# Fitting an antibody to a bacterial GIY-YIG domain

A leucine on a strand of this bacterial GIY-YIG domain-containing protein offers a greasy foothold in a largely polar site. Around it lie loops bearing a lysine and an arginine, and helical surface carrying aspartates.

Target sequence: MAATCTWTGKSGLEYQYAIAKLPSSFTPGKGNYVYAKPGSPGKWIPVYIGEGELNDRADTSKHQQGVCIEERGATHFHWHARNGASRDDRRTEEQDLLGNYTNAYFPQGCNR

Starting antibody Fv: VH: EVQLQQSGPELVKPGASVKMSCKASGYTDGSDFMHWVKQKPGQGLEWIGYIQSEYGKIKYNEKFKGKATLTSDKSSSTAYMELSSLTSEDSAVYYCARNQLFAYWGQGTLVTVSA VL: DIVMTQSPATLSVTPGDRVSLSCRASQSVSDYLHWYRQKSHESPRLLIKYAKTLASGIPSRFSGSGSGSDFTLSINSVEPEDVGVYYCQNFEKAIVTFGSGTKLEIK

Predicted structure:
């Protein structure tokens, strides 16, 4: 059974993400994602919020911020498949999440 | 590019209901949001609500609860709005729009309520 | 509820004029303040997103400024095709609010 969680944008829109424990592998496909670690019970702390090819982005060795992501202790990769969306649509969701989760930015997280 | 095609104009009598559609094509998926907006002749824009078909999530402007009903069909990328108990105040152009920025708009559906 | 009041309600100008359109929110809002233009018999078109950023394909004569409760859209040299009604919009906490609108006319 695939576990899921909800990330809420600054707009108030709710996005449902699937949860994968790291390390994880993906078939080729575009989406939005959050590298996360556990917070208080039932809560997640975002380490990095992004969009792109999920199979590449889930591999910290290929990720521009991969060293930071490992150092901040990300344990999970939350993902939202968006193969039917334009990059502009994925970037809009990413910005909506970043607007609500400012702790994803350096120094607490890895977004710049 | 995303394109939104709305159903044609409706001429209806007071007290009736009308159901209109908005079909998305291009770069689309069911996890995006479809907004609906009302514009009476010569007047401004009023937000009705949105539906996210993938999760069945719906949000209404309180003003339109009981007047508008939003539904969708994931397999056809089509959103629907039904207006009930029509009065002359419901005569307007109704738009669908997406995404969080209202970056894509349908052409509008004219509803005319005439005795 | 947030009310957004645009002023002036109607603005009559000569091509080449610099104009500024005001959007005032009844309470402070975030930079989730966007601007649209609706030409006669057309759907609205996104002009400016996040208060200050031009949308794709929008001419550089358009600009946005402001924060909190007071926002401005400026056109530094009005062209005849700029005729239409301009709306500001806020989308926060799952609530969408459009401003009252400013009609821009050529004199």
């Amino acid at each position: 059974m695939a576990a899921t969680c909800t990330w809420t944008g600054k707009s108030g829109l709710e996005y449902q993400y699937a949860i994968a424990k790291l390390p994880s592998s993906f078939t080729p496909g575009k989406g939005n994602y959050v590298y996360a670690k556990p917070g208080s019970p039932g809560k997640w702390i975002p380490v990095y919020i992004g969009e792109g090819e999920l199979n590449d982005r889930a591999d910290t060795s290929k990720h521009q911020q991969g060293v930071c992501i490992e150092e901040r202790g990300a344990t999970h990769f939350h993902w939202h498949a968006r193969n039917g969306a334009s990059r502009d649509d994925r970037r809009t969701e990413e910005q909506d999440l970043l607007g609500n989760y400012t702790n994803a930015y350096f120094p607490q997280g890895c977004n710049r | 590019e995303v394109q939104l095609q709305q159903s044609g104009p409706e001429l209806v009598k007071p007290g009736a209901s009308v159901k209109m559609s908005c079909k998305a094509s291009g770069y689309t998926d069911g996890s995006d949001f479809m907004h609906w907006v009302k514009q009476k002749p010569g007047q401004g824009l009023e937000w009705i609500g949105y539906i996210q078909s993938e999760y069945g999530k719906i949000k209404y402007n309180e003003k339109f609860k009981g007047k508008a009903t939003l539904t969708s069909d994931k397999s056809s990328s089509t959103a629907y709005m039904e207006l009930s108990s029509l009065t002359s105040e419901d005569s307007a152009v109704y738009y669908c729009a997406r995404n969080q920025l209202f970056a894509y708009w349908g052409q509008g559906t004219l509803v005319t309520v005439s005795a | 509820d947030i009310v957004m009041t645009q002023s002036p309600a109607t603005l009559s100008v000569t091509p080449g004029d610099r104009v500024s359109l005001s959007c005032r929110a009844s309470q402070s809002v975030s930079d989730y303040l966007h601007w649209y233009r609706q030409k006669s018999h057309e759907s609205p078109r996104l002009l400016i997103k996040y208060a200050k950023t031009l949308a794709s394909g929008i001419p550089s004569r358009f600009s946005g400024s402001g924060s909190g409760s007071d926002f401005t859209l400026s056109i530094n040299s009005v062209e005849p095709e700029d005729v239409g009604v301009y709306y500001c919009q806020n989308f926060e906490k799952a609530i969408v609010t459009f401003g009252s609108g400013t009609k821009l006319e050529i004199k």

All structures and binding effects here are inferred by computation, not observed. Numbering is sequential along each chain rather than following an antibody scheme. Antibody residues are marked heavy-chain or light-chain, and unmarked ones belong to the target.

The leucine is Leu13, and both chains meet there. Heavy-chain CDR-H1 follows the Arg82 loop, CDR-H3 reaches Asp89 and Thr92, and the light chain covers Lys10, Ser11 and Asp96. Each variant is built on and compared with the best design so far, called the reference.

## Heavy-chain S31R and light-chain D31Y

What do bigger side chains do in CDR-H1 and CDR-L1? They are predicted to impair binding greatly. Heavy-chain Ser31 hydrogen-bonds to His80 and nestles against Arg82; arginine reaches the Ala81 backbone instead, bringing positive charge to an already basic loop. Light-chain Tyr31 cannot replace the aspartate's salt bridge with Lys10. Either change could be responsible.

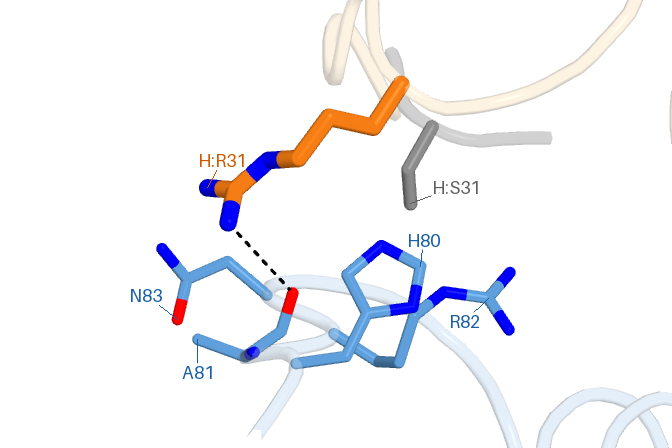
Heavy-chain S31R near His80, Ala81 and Arg82, with the old side chain gray, the new one orange and target residues blue. Dashes in these pictures mark polar contacts in a single prediction; a bond that most other predictions lack is treated as absent in the text.

## Light-chain D31R and F91S

How does a charge reversal fare alongside a smaller CDR-L3 residue? The pair is predicted to impair binding severely. No reliable pose emerges, so explanations are inferences: arginine may repel Lys10, and serine probably cannot cover Ser11 and Leu13 as phenylalanine does.

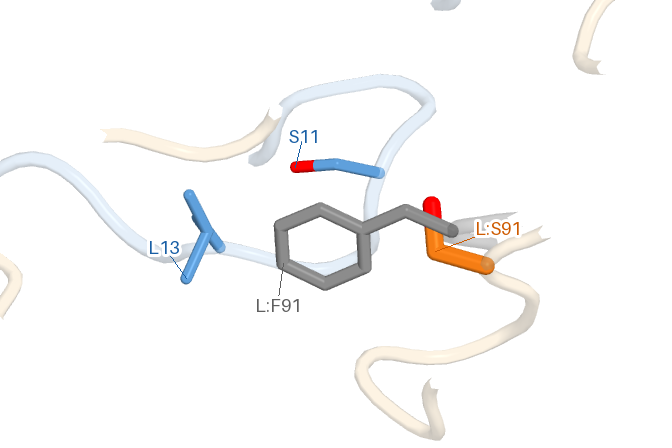
Light-chain F91S near Ser11 and Leu13, overlaid on the earlier design's pose.

## Light-chain D31T, Y50L and F91Y

What about editing each light-chain CDR? This is predicted to impair binding greatly. Light-chain Tyr91 still rests on Ser11 and Leu13, and light-chain Leu50 gives up only glancing contact with Thr92 and Gln95. Clearer losses are the Lys10 salt bridge and part of CDR-H1's hold on Gly84 and Ser86. A new salt bridge from light-chain Lys49 to Asp88 apparently cannot compensate.

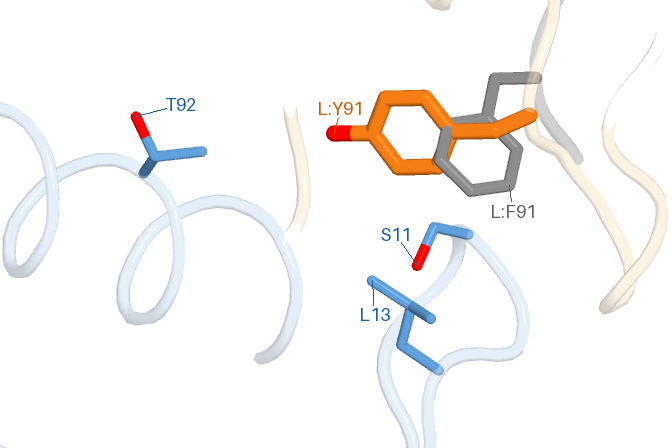
Light-chain F91Y beside Ser11, Leu13 and Thr92.

## Heavy-chain Y27F and F33Y, light-chain Y50H

Does exchanging aromatic rings matter? Predicted binding is essentially unchanged, and the reference stays. Heavy-chain Phe27 lies against Ala85 and Ser86 just as tyrosine does. Heavy-chain Tyr33 keeps Leu13 but trades Tyr15 packing for a hydrogen bond to the Glu14 backbone. Light-chain His50 has no lasting contact, though there was little to lose.

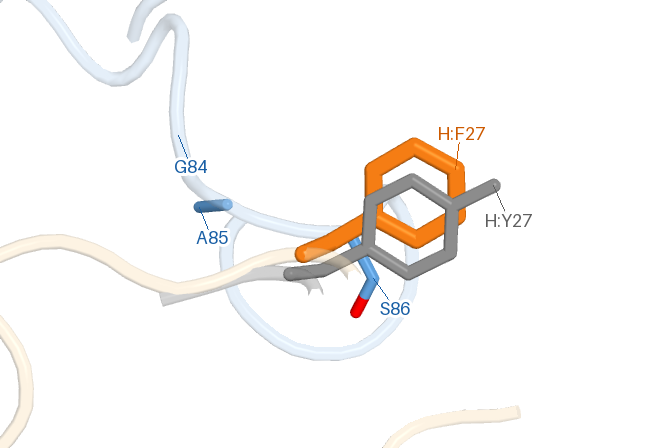
Heavy-chain Y27F beside Gly84, Ala85 and Ser86.

## Heavy-chain L101N and light-chain Y32H

Can smaller polar residues serve beside the helical surface? They are predicted to impair binding. In CDR-H3, asparagine only grazes Thr92, where leucine packs. In CDR-L1, histidine keeps Lys10 but loses Ser11 and the hydrogen bond to Asp96, probably because it lacks tyrosine's reach.

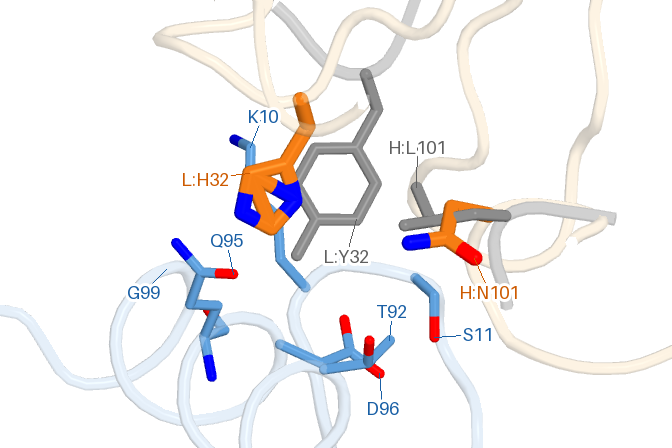
Light-chain Y32H and heavy-chain L101N near Lys10, Ser11, Thr92 and Asp96.

## Heavy-chain K57L and light-chain F91I

How do aliphatic residues fare in CDR-H2 and CDR-L3? Together they are predicted to improve binding, and this variant becomes the reference. Light-chain Ile91 keeps the packing on Ser11 and Leu13, where its branched hydrocarbon may fit well. Heavy-chain Leu57 surrenders the Glu14 salt bridge, suggesting that it is dispensable. Elsewhere, light-chain Ser30 gains a hydrogen bond to Lys10. Neither edit can be credited alone.

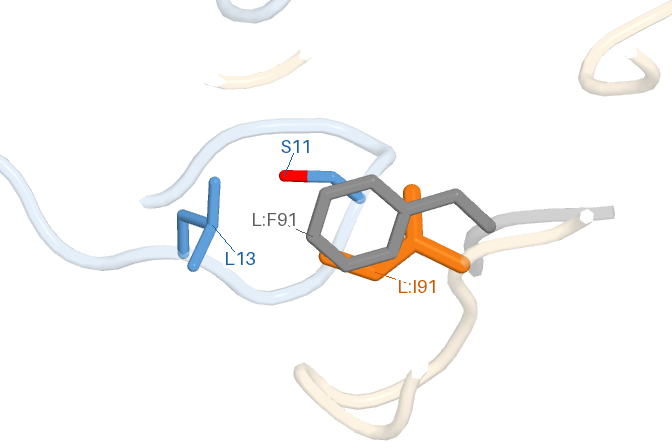
Light-chain F91I against Ser11 and Leu13.

## Heavy-chain F33S and Q100K

What if the heavy-chain residues on Leu13 become smaller or charged? The edits are predicted to impair binding drastically, leaving the pose uncertain. In the reference, heavy-chain Phe33 covers Leu13 and Tyr15, while heavy-chain Gln100 packs on Leu13 and hydrogen-bonds to Tyr15. Serine likely leaves a gap, and lysine may place a charge against the nonpolar patch.

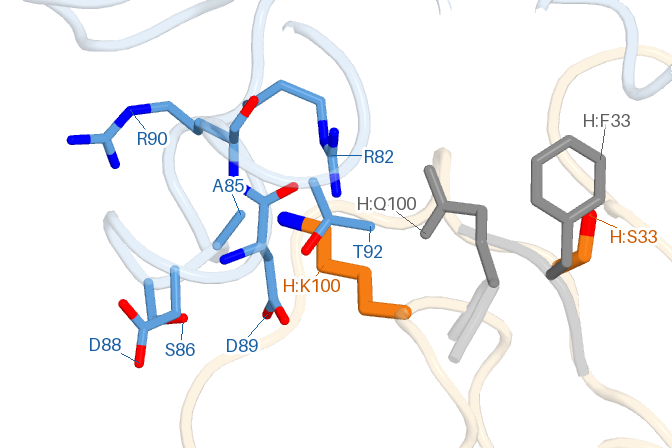
Heavy-chain Q100K and F33S overlaid on the earlier design's pose, with Arg82, Asp89 and Thr92 among the residues drawn.

## Heavy-chain S31Y, D32E and Y104F

What follows from lengthening side chains in CDR-H1 while removing a hydroxyl from CDR-H3? The combination is predicted to improve binding and is carried forward as the reference. Heavy-chain Tyr31 replaces serine's hydrogen bonds with packing on His80 and Arg82, whose flat groups suit an aromatic partner. Heavy-chain Glu32 preserves the Arg82 salt bridge. Heavy-chain Phe104 drops a hydrogen bond to Asp89, while heavy-chain Gln100 gains one to Asp96.

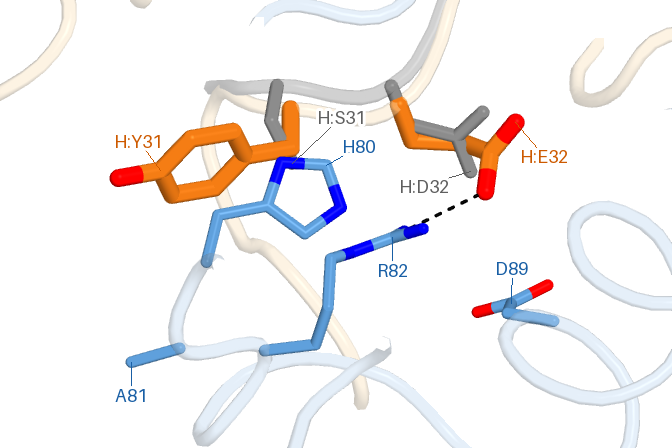
Heavy-chain S31Y and D32E near His80, Arg82 and Asp89.

## Heavy-chain Y27D and Y31F, light-chain Y32R

Can these tyrosines give way to charges and a plain ring? The variant is predicted to impair binding sharply. Heavy-chain Asp27 abandons Gly84, Ala85 and Ser86, and heavy-chain Phe31 retains His80 without Arg82. Light-chain Arg32 might seem a natural partner for Asp96, yet it touches only Lys10, a like charge.

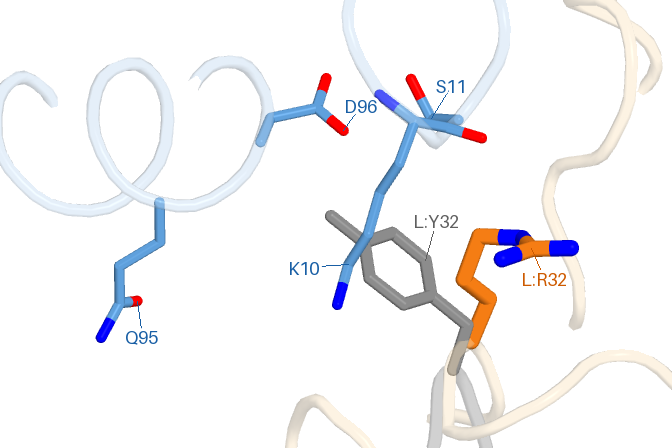
Light-chain Y32R near Lys10, Ser11 and Asp96.

## Heavy-chain Y55R and light-chain I91S

What happens with polar replacements along the strands? They are predicted to impair binding greatly, and no dependable pose remains. Arginine replaces the CDR-H2 ring resting on Gln16. Serine again removes nonpolar bulk beside Leu13, a plausible cause shared with the earlier F91S variant.

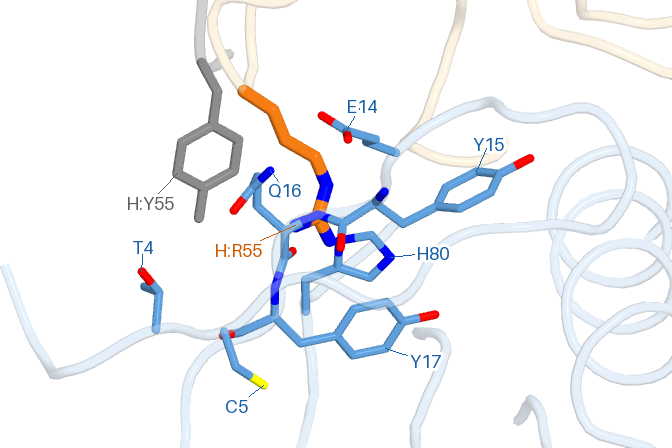
Heavy-chain Y55R near Glu14, Gln16 and His80, overlaid on the earlier design's pose.

## Heavy-chain Y31S and E32D

What does restoring the original CDR-H1 do? The reversal is predicted to impair binding. Heavy-chain Ser31 regains its hydrogen bond to His80 but does not pack on Arg82, while heavy-chain Asp32 keeps the salt bridge. Heavy-chain Tyr27 also slips off Ala85 and Ser86. Because heavy-chain Phe104 stays, this shows that the tyrosine and glutamate help as a pair, without separating their contributions.

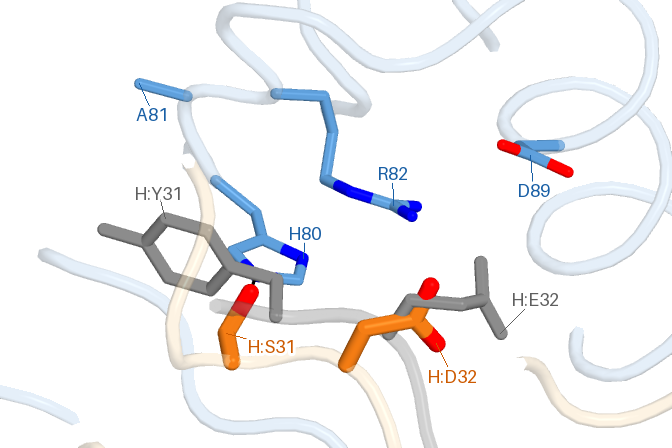
Heavy-chain Y31S and E32D near His80, Arg82 and Asp89.

## Light-chain Y32K and K93S

How does moving a positive charge from CDR-L3 to CDR-L1 work out? It is predicted to impair binding severely, with no trustworthy pose. Light-chain Lys93 bonds to Ser11 through its backbone, which serine could also do. Suspicion therefore leans toward losing the tyrosine that spans Lys10, Ser11 and Asp96.

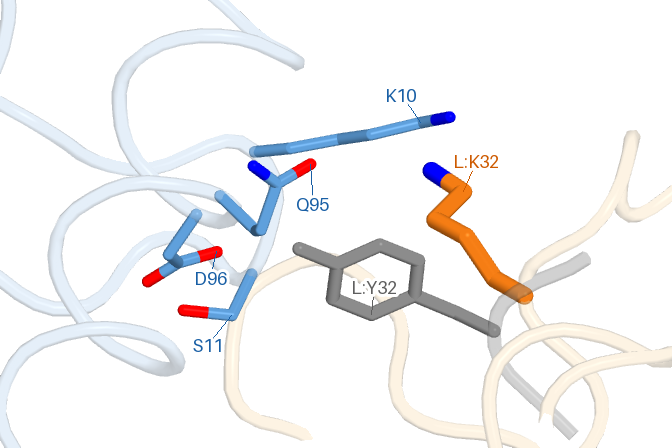
Light-chain Y32K with Lys10, Ser11 and Asp96.

## Heavy-chain Y27F and Y50F, light-chain Y32V

Are purely nonpolar side chains enough here? These are predicted to impair binding greatly. Heavy-chain Phe27 loses Gly84 but keeps Ala85 and Ser86, and heavy-chain Phe50 stays on Leu13. Light-chain Val32 reaches only Lys10, and heavy-chain Gln100 also lets go of Asp96. Since Y27F appeared in a neutral variant, the valine looks the likelier cause.

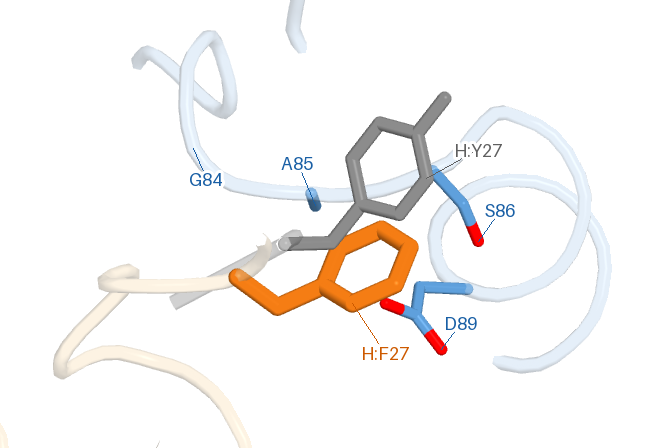
Heavy-chain Y27F near Gly84, Ala85 and Ser86.

## Light-chain D31E and I91P

What about a longer acid and a proline? They are predicted to impair binding drastically, and the pose becomes unreliable. Light-chain Asp31 only brushes Lys10 in this reference, so its contacts explain little. Proline may distort CDR-L3, disturbing both Leu13 packing and the neighbouring backbone bonds to Ser11.

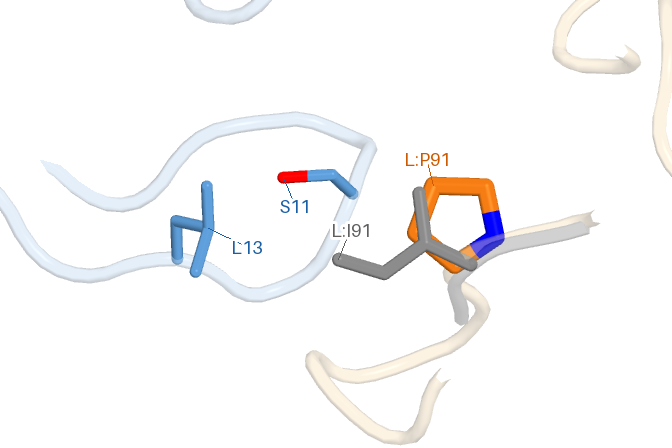
Light-chain I91P with Ser11 and Leu13.

## Heavy-chain E32R and light-chain Y32N

Could arginine pair with Asp89 while asparagine stands in for tyrosine? The variant is predicted to impair binding severely and has no convincing pose. Heavy-chain Glu32 sits near Asp89 but forms a salt bridge with Arg82, so reversing its charge may simply relocate the repulsion. Light-chain Asn32 is probably too short to span Lys10 and Asp96.

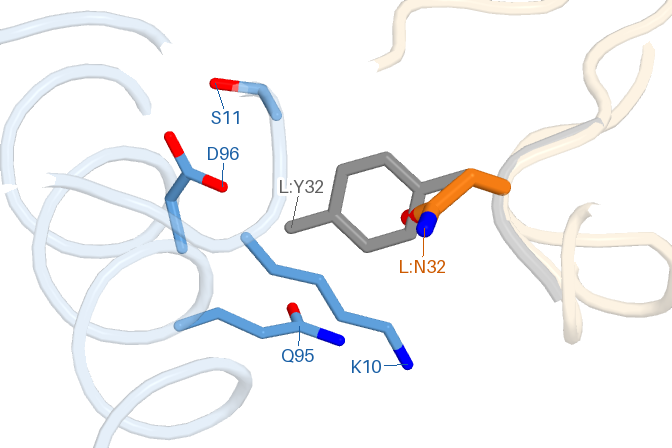
Light-chain Y32N near Lys10, Ser11 and Asp96, overlaid on the earlier design's pose.

## Heavy-chain D29R, F33Y and R98K

What if the charged residues near Arg82 change, along with a ring on Leu13? This is predicted to impair binding greatly. Heavy-chain Arg29 loses the aspartate's salt bridge with Arg82 and its backbone bond to Gly84. Heavy-chain Lys98, though still positive, fails to hold Asp89. Heavy-chain Tyr33 keeps its packing and adds a bond to the Glu14 backbone, so the lost salt bridges seem more to blame.

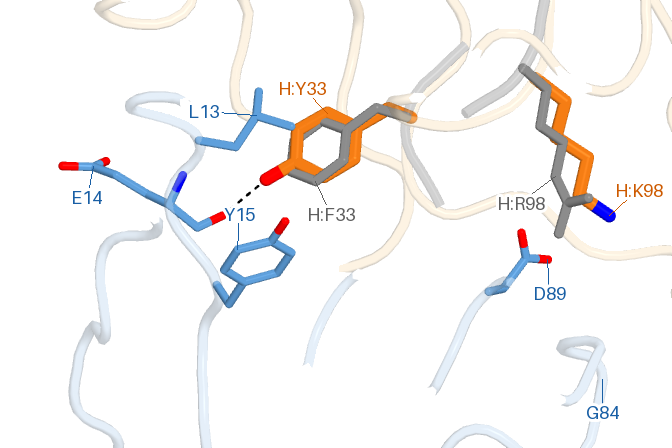
Heavy-chain F33Y and R98K with Leu13, Glu14, Tyr15 and Asp89.

## Heavy-chain Y27I and Y55F

Do these CDR-H1 and CDR-H2 positions need tyrosine? Predicted binding stays about level, and the reference stands. Heavy-chain Phe55 still packs on Gln16, suggesting that the hydroxyl is optional. Heavy-chain Ile27 merely skims Gly84, so the ring's wider contact with that loop appears to count for little.

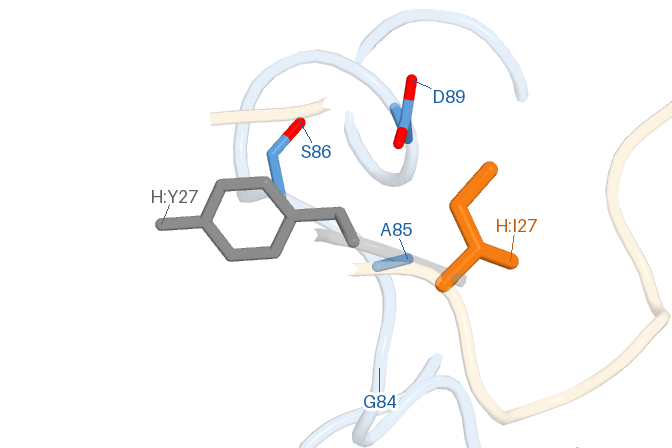
Heavy-chain Y27I near Gly84, Ala85 and Ser86.

## What this target wants

The best design carries heavy-chain S31Y, D32E, K57L and Y104F with light-chain F91I. It is predicted to bind far better than the start, with a confidently modelled interface.

Final design: VH: EVQLQQSGPELVKPGASVKMSCKASGYTDGYEFMHWVKQKPGQGLEWIGYIQSEYGLIKYNEKFKGKATLTSDKSSSTAYMELSSLTSEDSAVYYCARNQLFAFWGQGTLVTVSA VL: DIVMTQSPATLSVTPGDRVSLSCRASQSVSDYLHWYRQKSHESPRLLIKYAKTLASGIPSRFSGSGSGSDFTLSINSVEPEDVGVYYCQNIEKAIVTFGSGTKLEIK

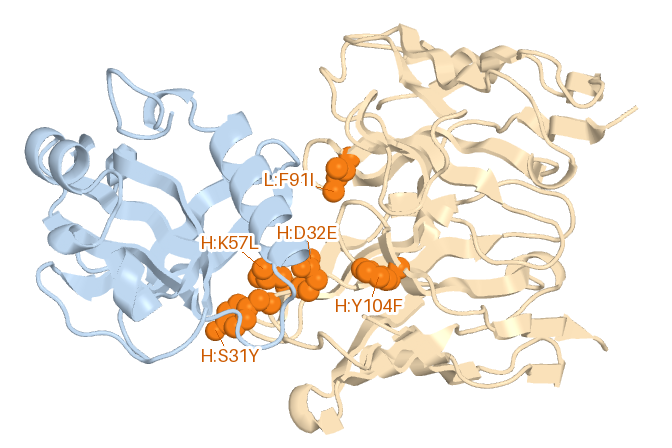
The final complex, with the target pale blue, the binder pale orange and side chains that differ from the start as orange spheres.

The predictions favor nonpolar cover for Leu13: aromatic rings at heavy-chain 33 and 50 and isoleucine at light-chain 91, joined by heavy-chain Gln100, which also bonds to Tyr15 and Asp96. Around Arg82, they favor acids at heavy-chain 29 and 32 with tyrosine at 31. Heavy-chain Arg98 and Asn99 hold Asp89, and heavy-chain Leu101 covers Thr92.

On the light chain, the predictions favor Tyr32 spanning Lys10, Ser11 and Asp96, and Asp31 beside it; every variant replacing either fares worse, though always with other edits present. CDR-L3 should keep its backbone bonds to Ser11.

Heavy-chain 27 seems to accept other hydrophobic residues, heavy-chain 55 accepts phenylalanine, and the Glu14 salt bridge appears optional. The predictions argue against added positive charge facing Arg82 or Lys10, serine in place of the residues covering Leu13, and proline at light-chain 91.